Interviewer: What is the target?

Designer: An HPt domain-containing protein from Paracoccaceae. The site is a helical surface mixing hydrophobic and charged side chains. The structures and binding changes discussed here all come from computation, not measurement.

Interviewer: The target sequence is: MTDRPNSDVPGSEPELDEKVLIRLFDLAGPEQTIEILDRLIMDLREVQQVLNRARSVDIATLRRQNHTLIGIAGTVGAAPLHRLALEAGRLLREGPEPGAEAVVAGLRPMVDRLISSLIAMRAGR

The starting 66-residue minibinder is: MSRRTIDELFARVIRMFLRFRRGELDEEEAEALEEMLDELLEEAEDEVDVALIRYMRDVVRRRRRR

Here is the predicted structure of the unmutated complex.
């Protein structure tokens, strides 16, 4: 039995892999897990702020916050977000290449949903 | 292959990382944490672990900058 809410688009993956958070709980214990979740949410809100004004922020700031997003997405098992953030990083590395704006814009709703998911998971802990 | 050994090191690194985030490490301890994160990254085989390690290392590097 697979636990994938795949209702919209063929080939869509779960936006969050609970196994990663379970592993975090196993490694850190409950107190540290809550603290890590709080800090991840704080860091994601900073990324969100930058992404919301990505057209006006300098490229170095965008690259730096995208790098943080890559780490967070991998940490929480948000594989589609992680892959898109990796692509954004590639398109921004040598200066913005064609398509970079569209990829960066696509990150925004995924980050919004990830923040909401982490808040919900924290509340249930 | 020693996933259990990596898990144990990982748990210790997480606890030290949280001390770092709380401002409880001096500069030498923070440098040691960054080195432990580098070493853990070299040993990690699972992409989930790699991502968590990279996240912590990026946070440490950013806060320690210069």
């Amino acid at each position: 039995m697979t636990d994938r809410p795949n209702s919209d688009v063929p080939g869509s993956e779960p936006e969050l892999d609970e196994k990663v958070l379970i592993r975090l709980f196993d490694l850190a214990g409950p107190e540290q897990t809550i603290e890590i979740l709080d800090r991840l949410i704080m860091d994601l809100r900073e990324v969100q702020q930058v992404l919301n004004r990505a057209r006006s922020v300098d490229i170095a700031t965008l690259r730096r916050q995208n790098h943080t997003l890559i780490g967070i997405a991998g940490t929480v098992g948000a594989a589609p977000l992680h892959r898109l953030a990796l692509e954004a990083g590639r398109l921004l590395r040598e200066g913005p290449e064609p398509g970079a704006e569209a990829v960066v814009a696509g990150l925004r709703p995924m980050v919004d949903r990830l923040i909401s998911s982490l808040i919900a998971m924290r509340a249930g802990r | 292959m020693s996933r259990r050994t990596i898990d144990e090191l990982f748990a210790r690194v997480i606890r030290m990382f949280l001390r770092f985030r709380r401002g409880e490490l001096d500069e030498e301890e923070a440098e040691a944490l960054e080195e432990m994160l580098d070493e853990l990254l070299e040993e990690a085989e699972d992409e989930v672990d790699v991502a968590l390690i990279r996240y912590m290392r990026d946070v440490v590097r950013r806060r320690r900058r210069r």

What happens in the first trial, with serine in place of the binder's Phe10, valine in place of Ile14, tryptophan in place of Tyr55 and glutamine in place of Arg62?

Designer: Predicted affinity decreases. In helix 1, Phe10 and Ile14 rest on the target's Leu27. In helix 3, Tyr55 lies against its Gly71, Ile72 and Thr75, while Arg62 only grazes its Thr68. The variant has no reliable pose, and no mutation can be singled out.

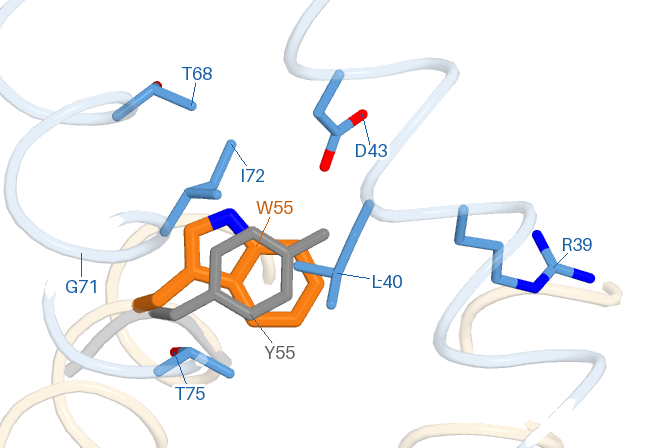
Tryptophan in place of Tyr55, overlaid on the earlier pose near target Gly71, Ile72 and Thr75, with the old side chain gray, the new orange and target residues blue. Here and below, any dashes link polar atoms that lie close in one sampled model; the description keeps to bonds found in a majority of the models.

Interviewer: Back on the starting design, what about asparagine in place of Asp7, arginine in place of Leu18, serine in place of Asp58 and lysine in place of Arg63?

Designer: Predicted affinity decreases, with no dependable pose. Asp7 normally forms a salt bridge with the target's Arg23, and Leu18 fits against its Gln32, Glu35 and Ile36; the other two make little contact. Removing that charge or that hydrophobic side chain could be responsible.

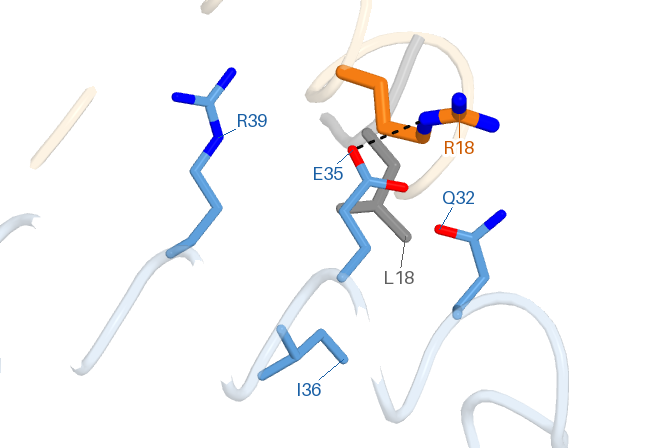
Arginine in place of Leu18, beside target Gln32, Glu35 and Ile36.

Interviewer: Methionine in place of Ala11, with phenylalanine in place of Arg21?

Designer: The pair decreases predicted affinity and leaves the pose uncertain. In helix 1, Ala11 touches the target's Leu27, while Arg21 lies along its Arg39 and pairs with its Asp43. Phenylalanine cannot form that salt bridge, though methionine's bulk may also matter.

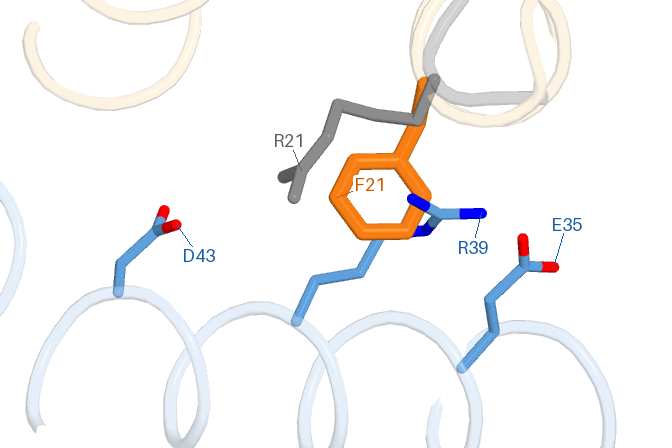
Phenylalanine in place of Arg21, overlaid on the earlier pose near target Arg39 and Asp43.

Interviewer: Aspartate in place of Arg22, and leucine in place of Tyr55?

Designer: Predicted affinity decreases, and no convincing pose emerges. Aspartate may repel the target's Glu35, Arg22's salt-bridge partner, and leucine lacks the broad ring that covers the target's Gly71.

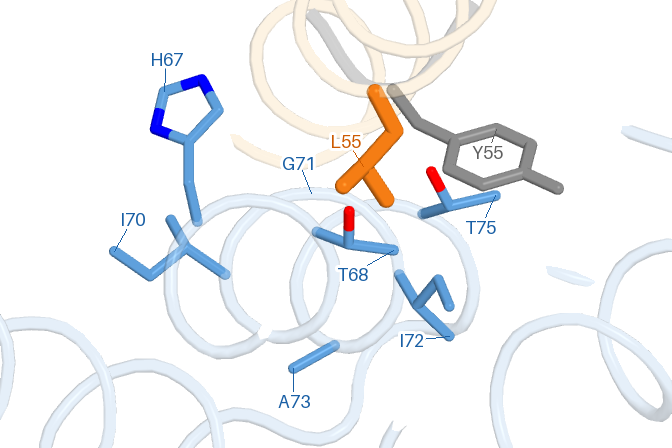
Leucine in place of Tyr55, overlaid on the earlier pose near target Gly71, Ile72 and Thr75.

Interviewer: Arginine in place of Leu18, tyrosine in place of Arg22, serine in place of Leu52 and asparagine in place of Asp58?

Designer: Together they decrease predicted affinity, without a trustworthy pose. Helix 1 gives up its leucine and its bridge to the target's Glu35, while helix 3 loses the side chain covering the target's Leu24 and Thr75. Their costs cannot be separated.

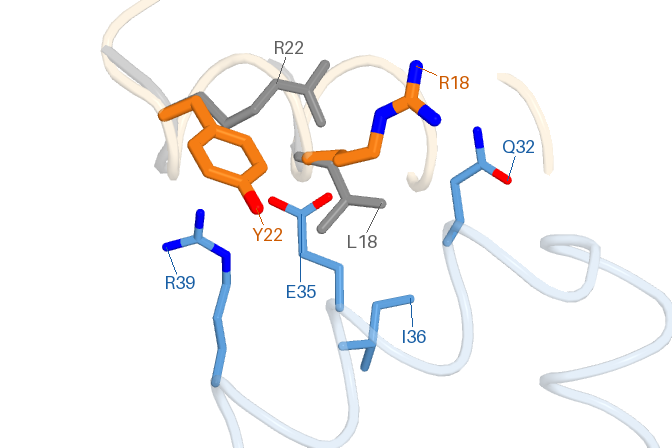
Arginine in place of Leu18 and tyrosine in place of Arg22, overlaid on the earlier pose near target Glu35 and Ile36.

Interviewer: Tryptophan in place of Arg62 alone?

Designer: Predicted affinity increases, making this the running best. Where arginine merely brushed the target's Thr68 near the end of helix 3, tryptophan settles against its Arg64 and His67. A large aromatic face probably suits those flat side chains. The binder's Arg63 also gains a salt bridge to the target's Asp43.

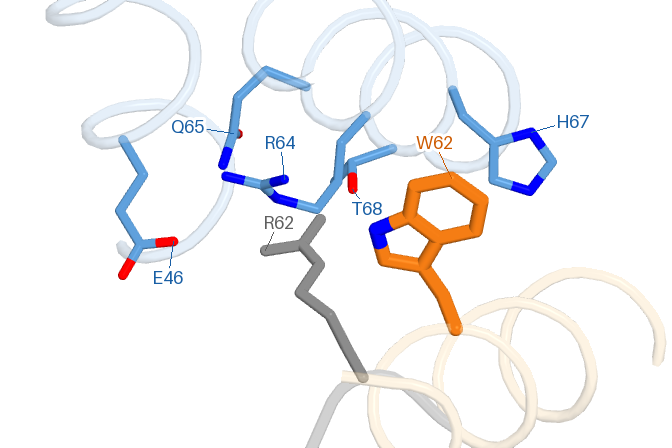
Tryptophan in place of Arg62, beside target Arg64, His67 and Thr68.

Interviewer: Building on that, methionine in place of Phe10?

Designer: That decreases predicted affinity. Both side chains touch the target's Leu27, and the binder's Ile14 even gains contact with the target's Leu24, so the contacts don't explain it.

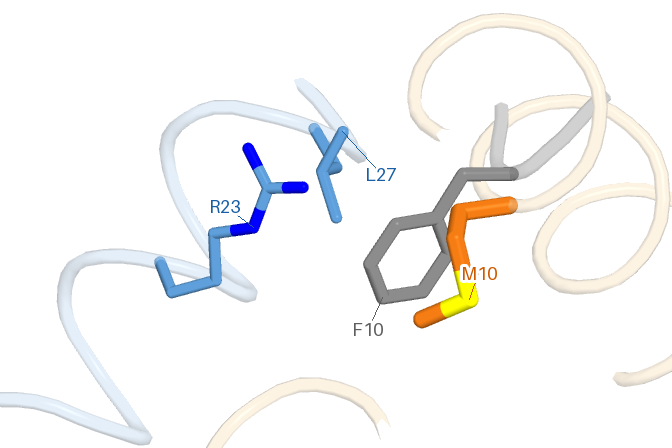
Methionine in place of Phe10, beside target Arg23 and Leu27.

Interviewer: Valine in place of Phe10, with tyrosine in place of Phe17?

Designer: Predicted affinity increases, and both are carried forward. Valine still meets the target's Leu27. Further along helix 1, Phe17 had no stable contact, but tyrosine reaches the target's Ile36, as does the binder's Ile14. The binder's Leu52 shifts from the target's Val20 and Arg23 to its Thr75. Better hydrophobic fit may explain the gain, but neither mutation is tested alone.

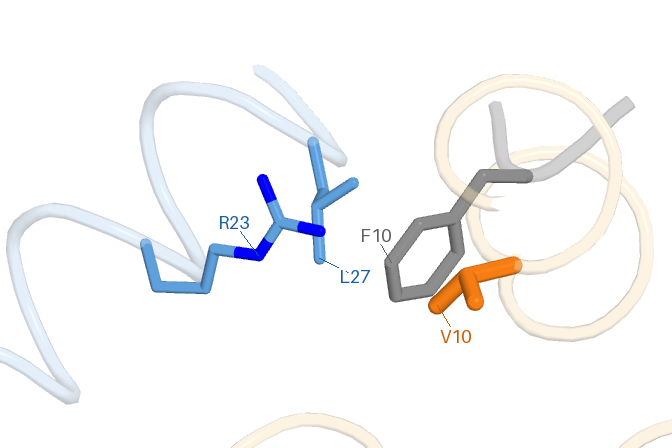
Valine in place of Phe10, beside target Arg23 and Leu27.

Interviewer: Serine in place of Ala11?

Designer: An increase in predicted affinity makes this the running best. Alanine by now hardly reaches the target's Leu27, whereas serine hydrogen-bonds to that residue's backbone. The small hydroxyl apparently outweighs the lost contact between binder Ile14 and target Ile36.

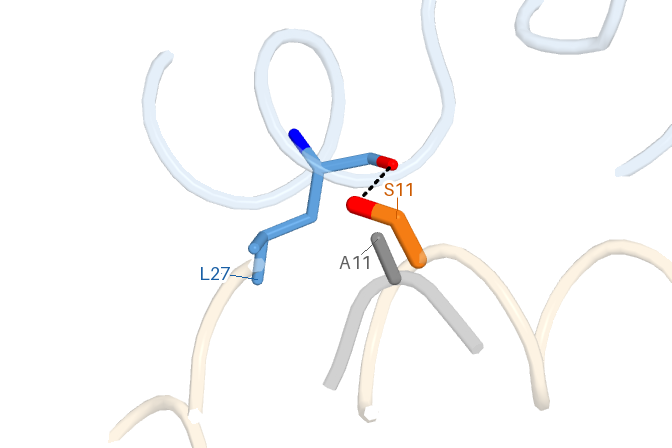
Serine in place of Ala11, beside target Leu27.

Interviewer: Lysine in place of Arg61?

Designer: Predicted affinity is essentially unchanged, so arginine stays. Neither side chain engages the target from this helix 3 position, and the charge is the same.

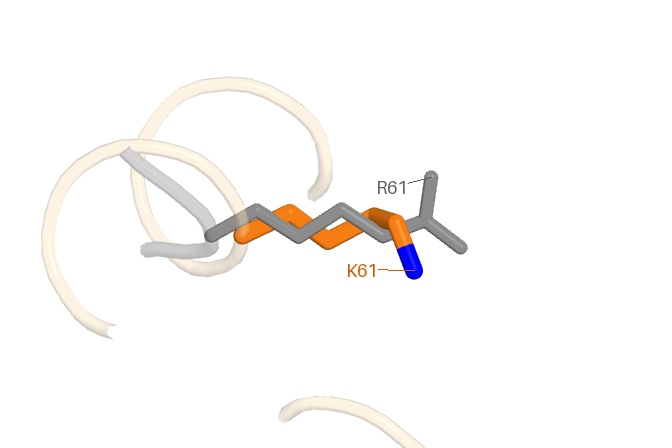
Lysine in place of Arg61, with no target residue near enough to draw.

Interviewer: Isoleucine in place of Ala51?

Designer: Predicted affinity decreases sharply. Ala51, in helix 3, sits against the target's Gly74 and makes a backbone hydrogen bond with its Thr75. Isoleucine loses both and touches the target's Val20 instead. Contacts rearrange elsewhere too, with binder Tyr17 leaving target Ile36. The branched side chain probably cannot fit so close to the target's helix.

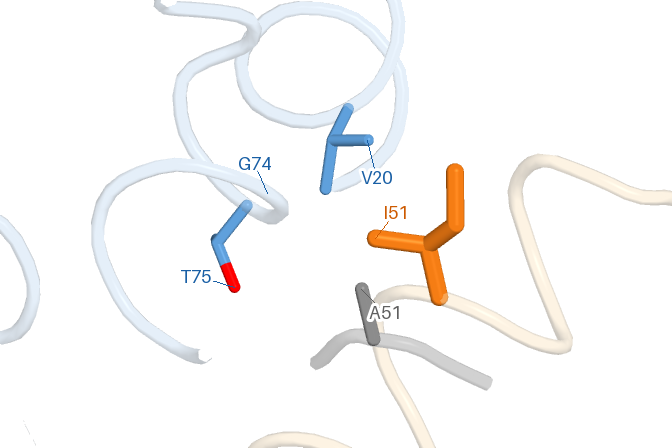
Isoleucine in place of Ala51, beside target Val20, Gly74 and Thr75.

Interviewer: Tryptophan in place of Arg21?

Designer: There is a large decrease in predicted affinity. Tryptophan reaches the target's Leu40 but gives up the Asp43 salt bridge and the Arg39 contact, while binder Asp58 loses its hydrogen bond and packing with target His67. The bridge appears valuable despite the like charge of Arg39 nearby, consistent with the earlier phenylalanine variant.

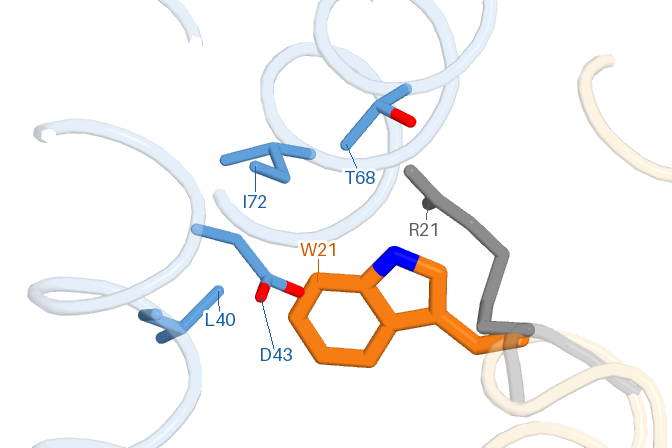
Tryptophan in place of Arg21, with the old binder overlaid on the new pose near target Leu40 and Asp43.

Interviewer: Proline in place of Val10?

Designer: Predicted affinity decreases. Proline keeps contact with the target's Leu27, but the binder's Asp7 loses it, although binder Arg15 gains a backbone hydrogen bond with target Gln32. Lacking a backbone amide hydrogen, proline may distort helix 1.

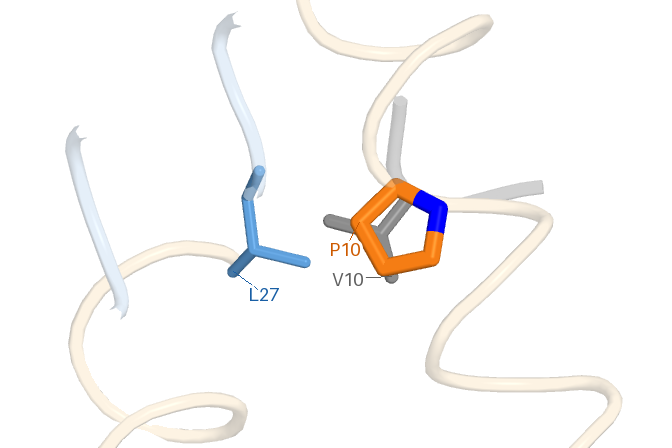
Proline in place of Val10, beside target Leu27.

Interviewer: And proline in place of Arg3?

Designer: Predicted affinity holds about level, and the running best stands. Neither residue makes lasting target contact, and a helix's first turn generally tolerates proline.

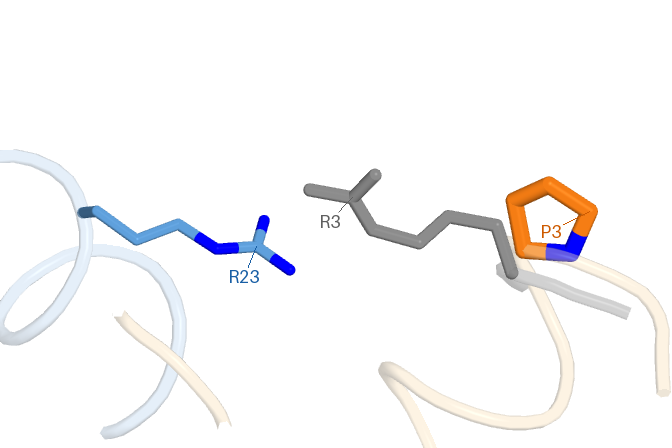
Proline in place of Arg3, near target Arg23.

Interviewer: Aspartate in place of Tyr55?

Designer: Predicted affinity decreases steeply, and no reliable pose remains. In the running best, Tyr55 contacts the target's Leu40, Gly71 and Ile72, and both touches and hydrogen-bonds to its Asp43. Aspartate removes the ring and probably brings an unwelcome negative charge to that patch.

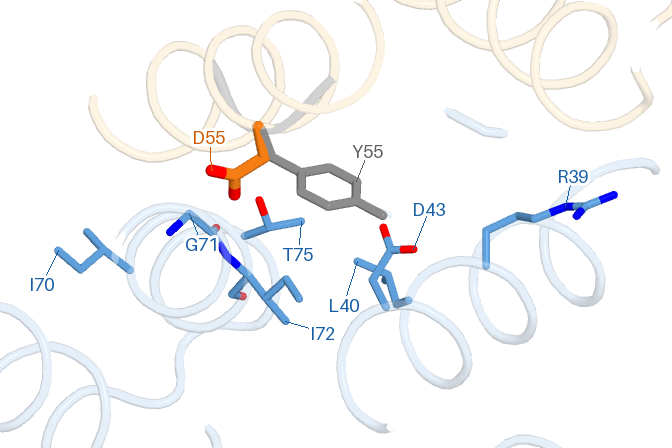
Aspartate in place of Tyr55, overlaid on the earlier pose near target Leu40, Asp43, Gly71 and Ile72.

Interviewer: Glutamate in place of Asp38, isoleucine in place of Leu41, alanine in place of Val48 and glycine in place of Arg54?

Designer: Predicted affinity increases, and all four are kept. Only position 48, in helix 3, steadily touches the target: valine meets its Val20 and Arg23, alanine just Val20. Position 54 shares that helix, and the others lie in helix 2. Binder Arg63 also loses a salt bridge to target Glu46, so the contacts leave the gain unexplained.

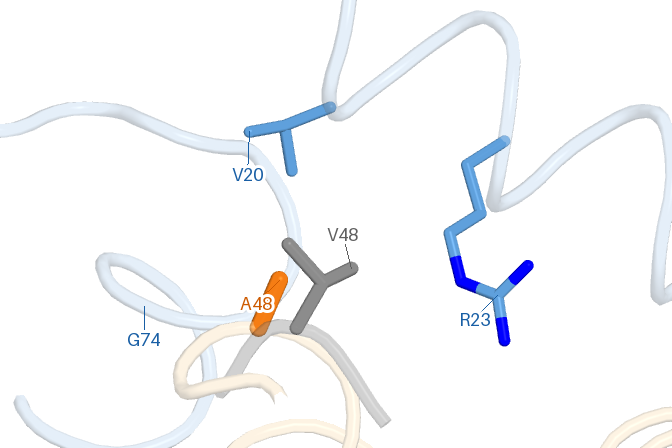
Alanine in place of Val48, beside target Val20, Arg23 and Gly74.

Interviewer: Which design is best overall?

Designer: That one, which also carries Val10, Ser11, Tyr17 and Trp62. Its interface is confidently modelled, and its predicted affinity is far above the starting design's.

Its sequence is: MSRRTIDELVSRVIRMYLRFRRGELDEEEAEALEEMLEELIEEAEDEADVALIGYMRDVVRWRRRR

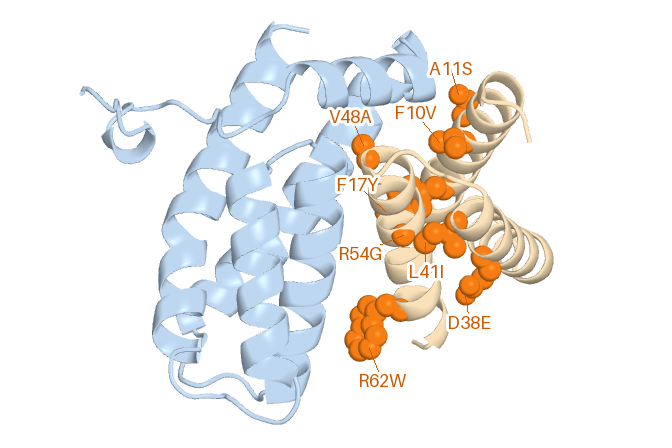
The final complex, with the target pale blue, the binder pale orange and side chains that differ from the start as orange spheres.

Interviewer: What does this target want from a binder?

Designer: The predictions favor two helices with hydrophobic contacts flanked by charge pairs. On helix 1, Val10 and Ile14 cover the target's Leu27, Ser11 offers a hydroxyl to its backbone, and Tyr17 and Leu18 meet the target's Ile36. Arg21 pairs with the target's Asp43, Arg22 with its Glu35, and Asp7 and Asp49 with its Arg23, though only Arg21 is tested alone.

On helix 3, they favor small Ala51 against the target's Gly74, hydrophobic Leu52 on its Leu24 and Thr75, Tyr55's ring over its Gly71 and Ile72, and aromatic Trp62 against its Arg64. They disfavor bulk at binder position 51, aspartate at 55, an aromatic at 21, and methionine or proline at 10.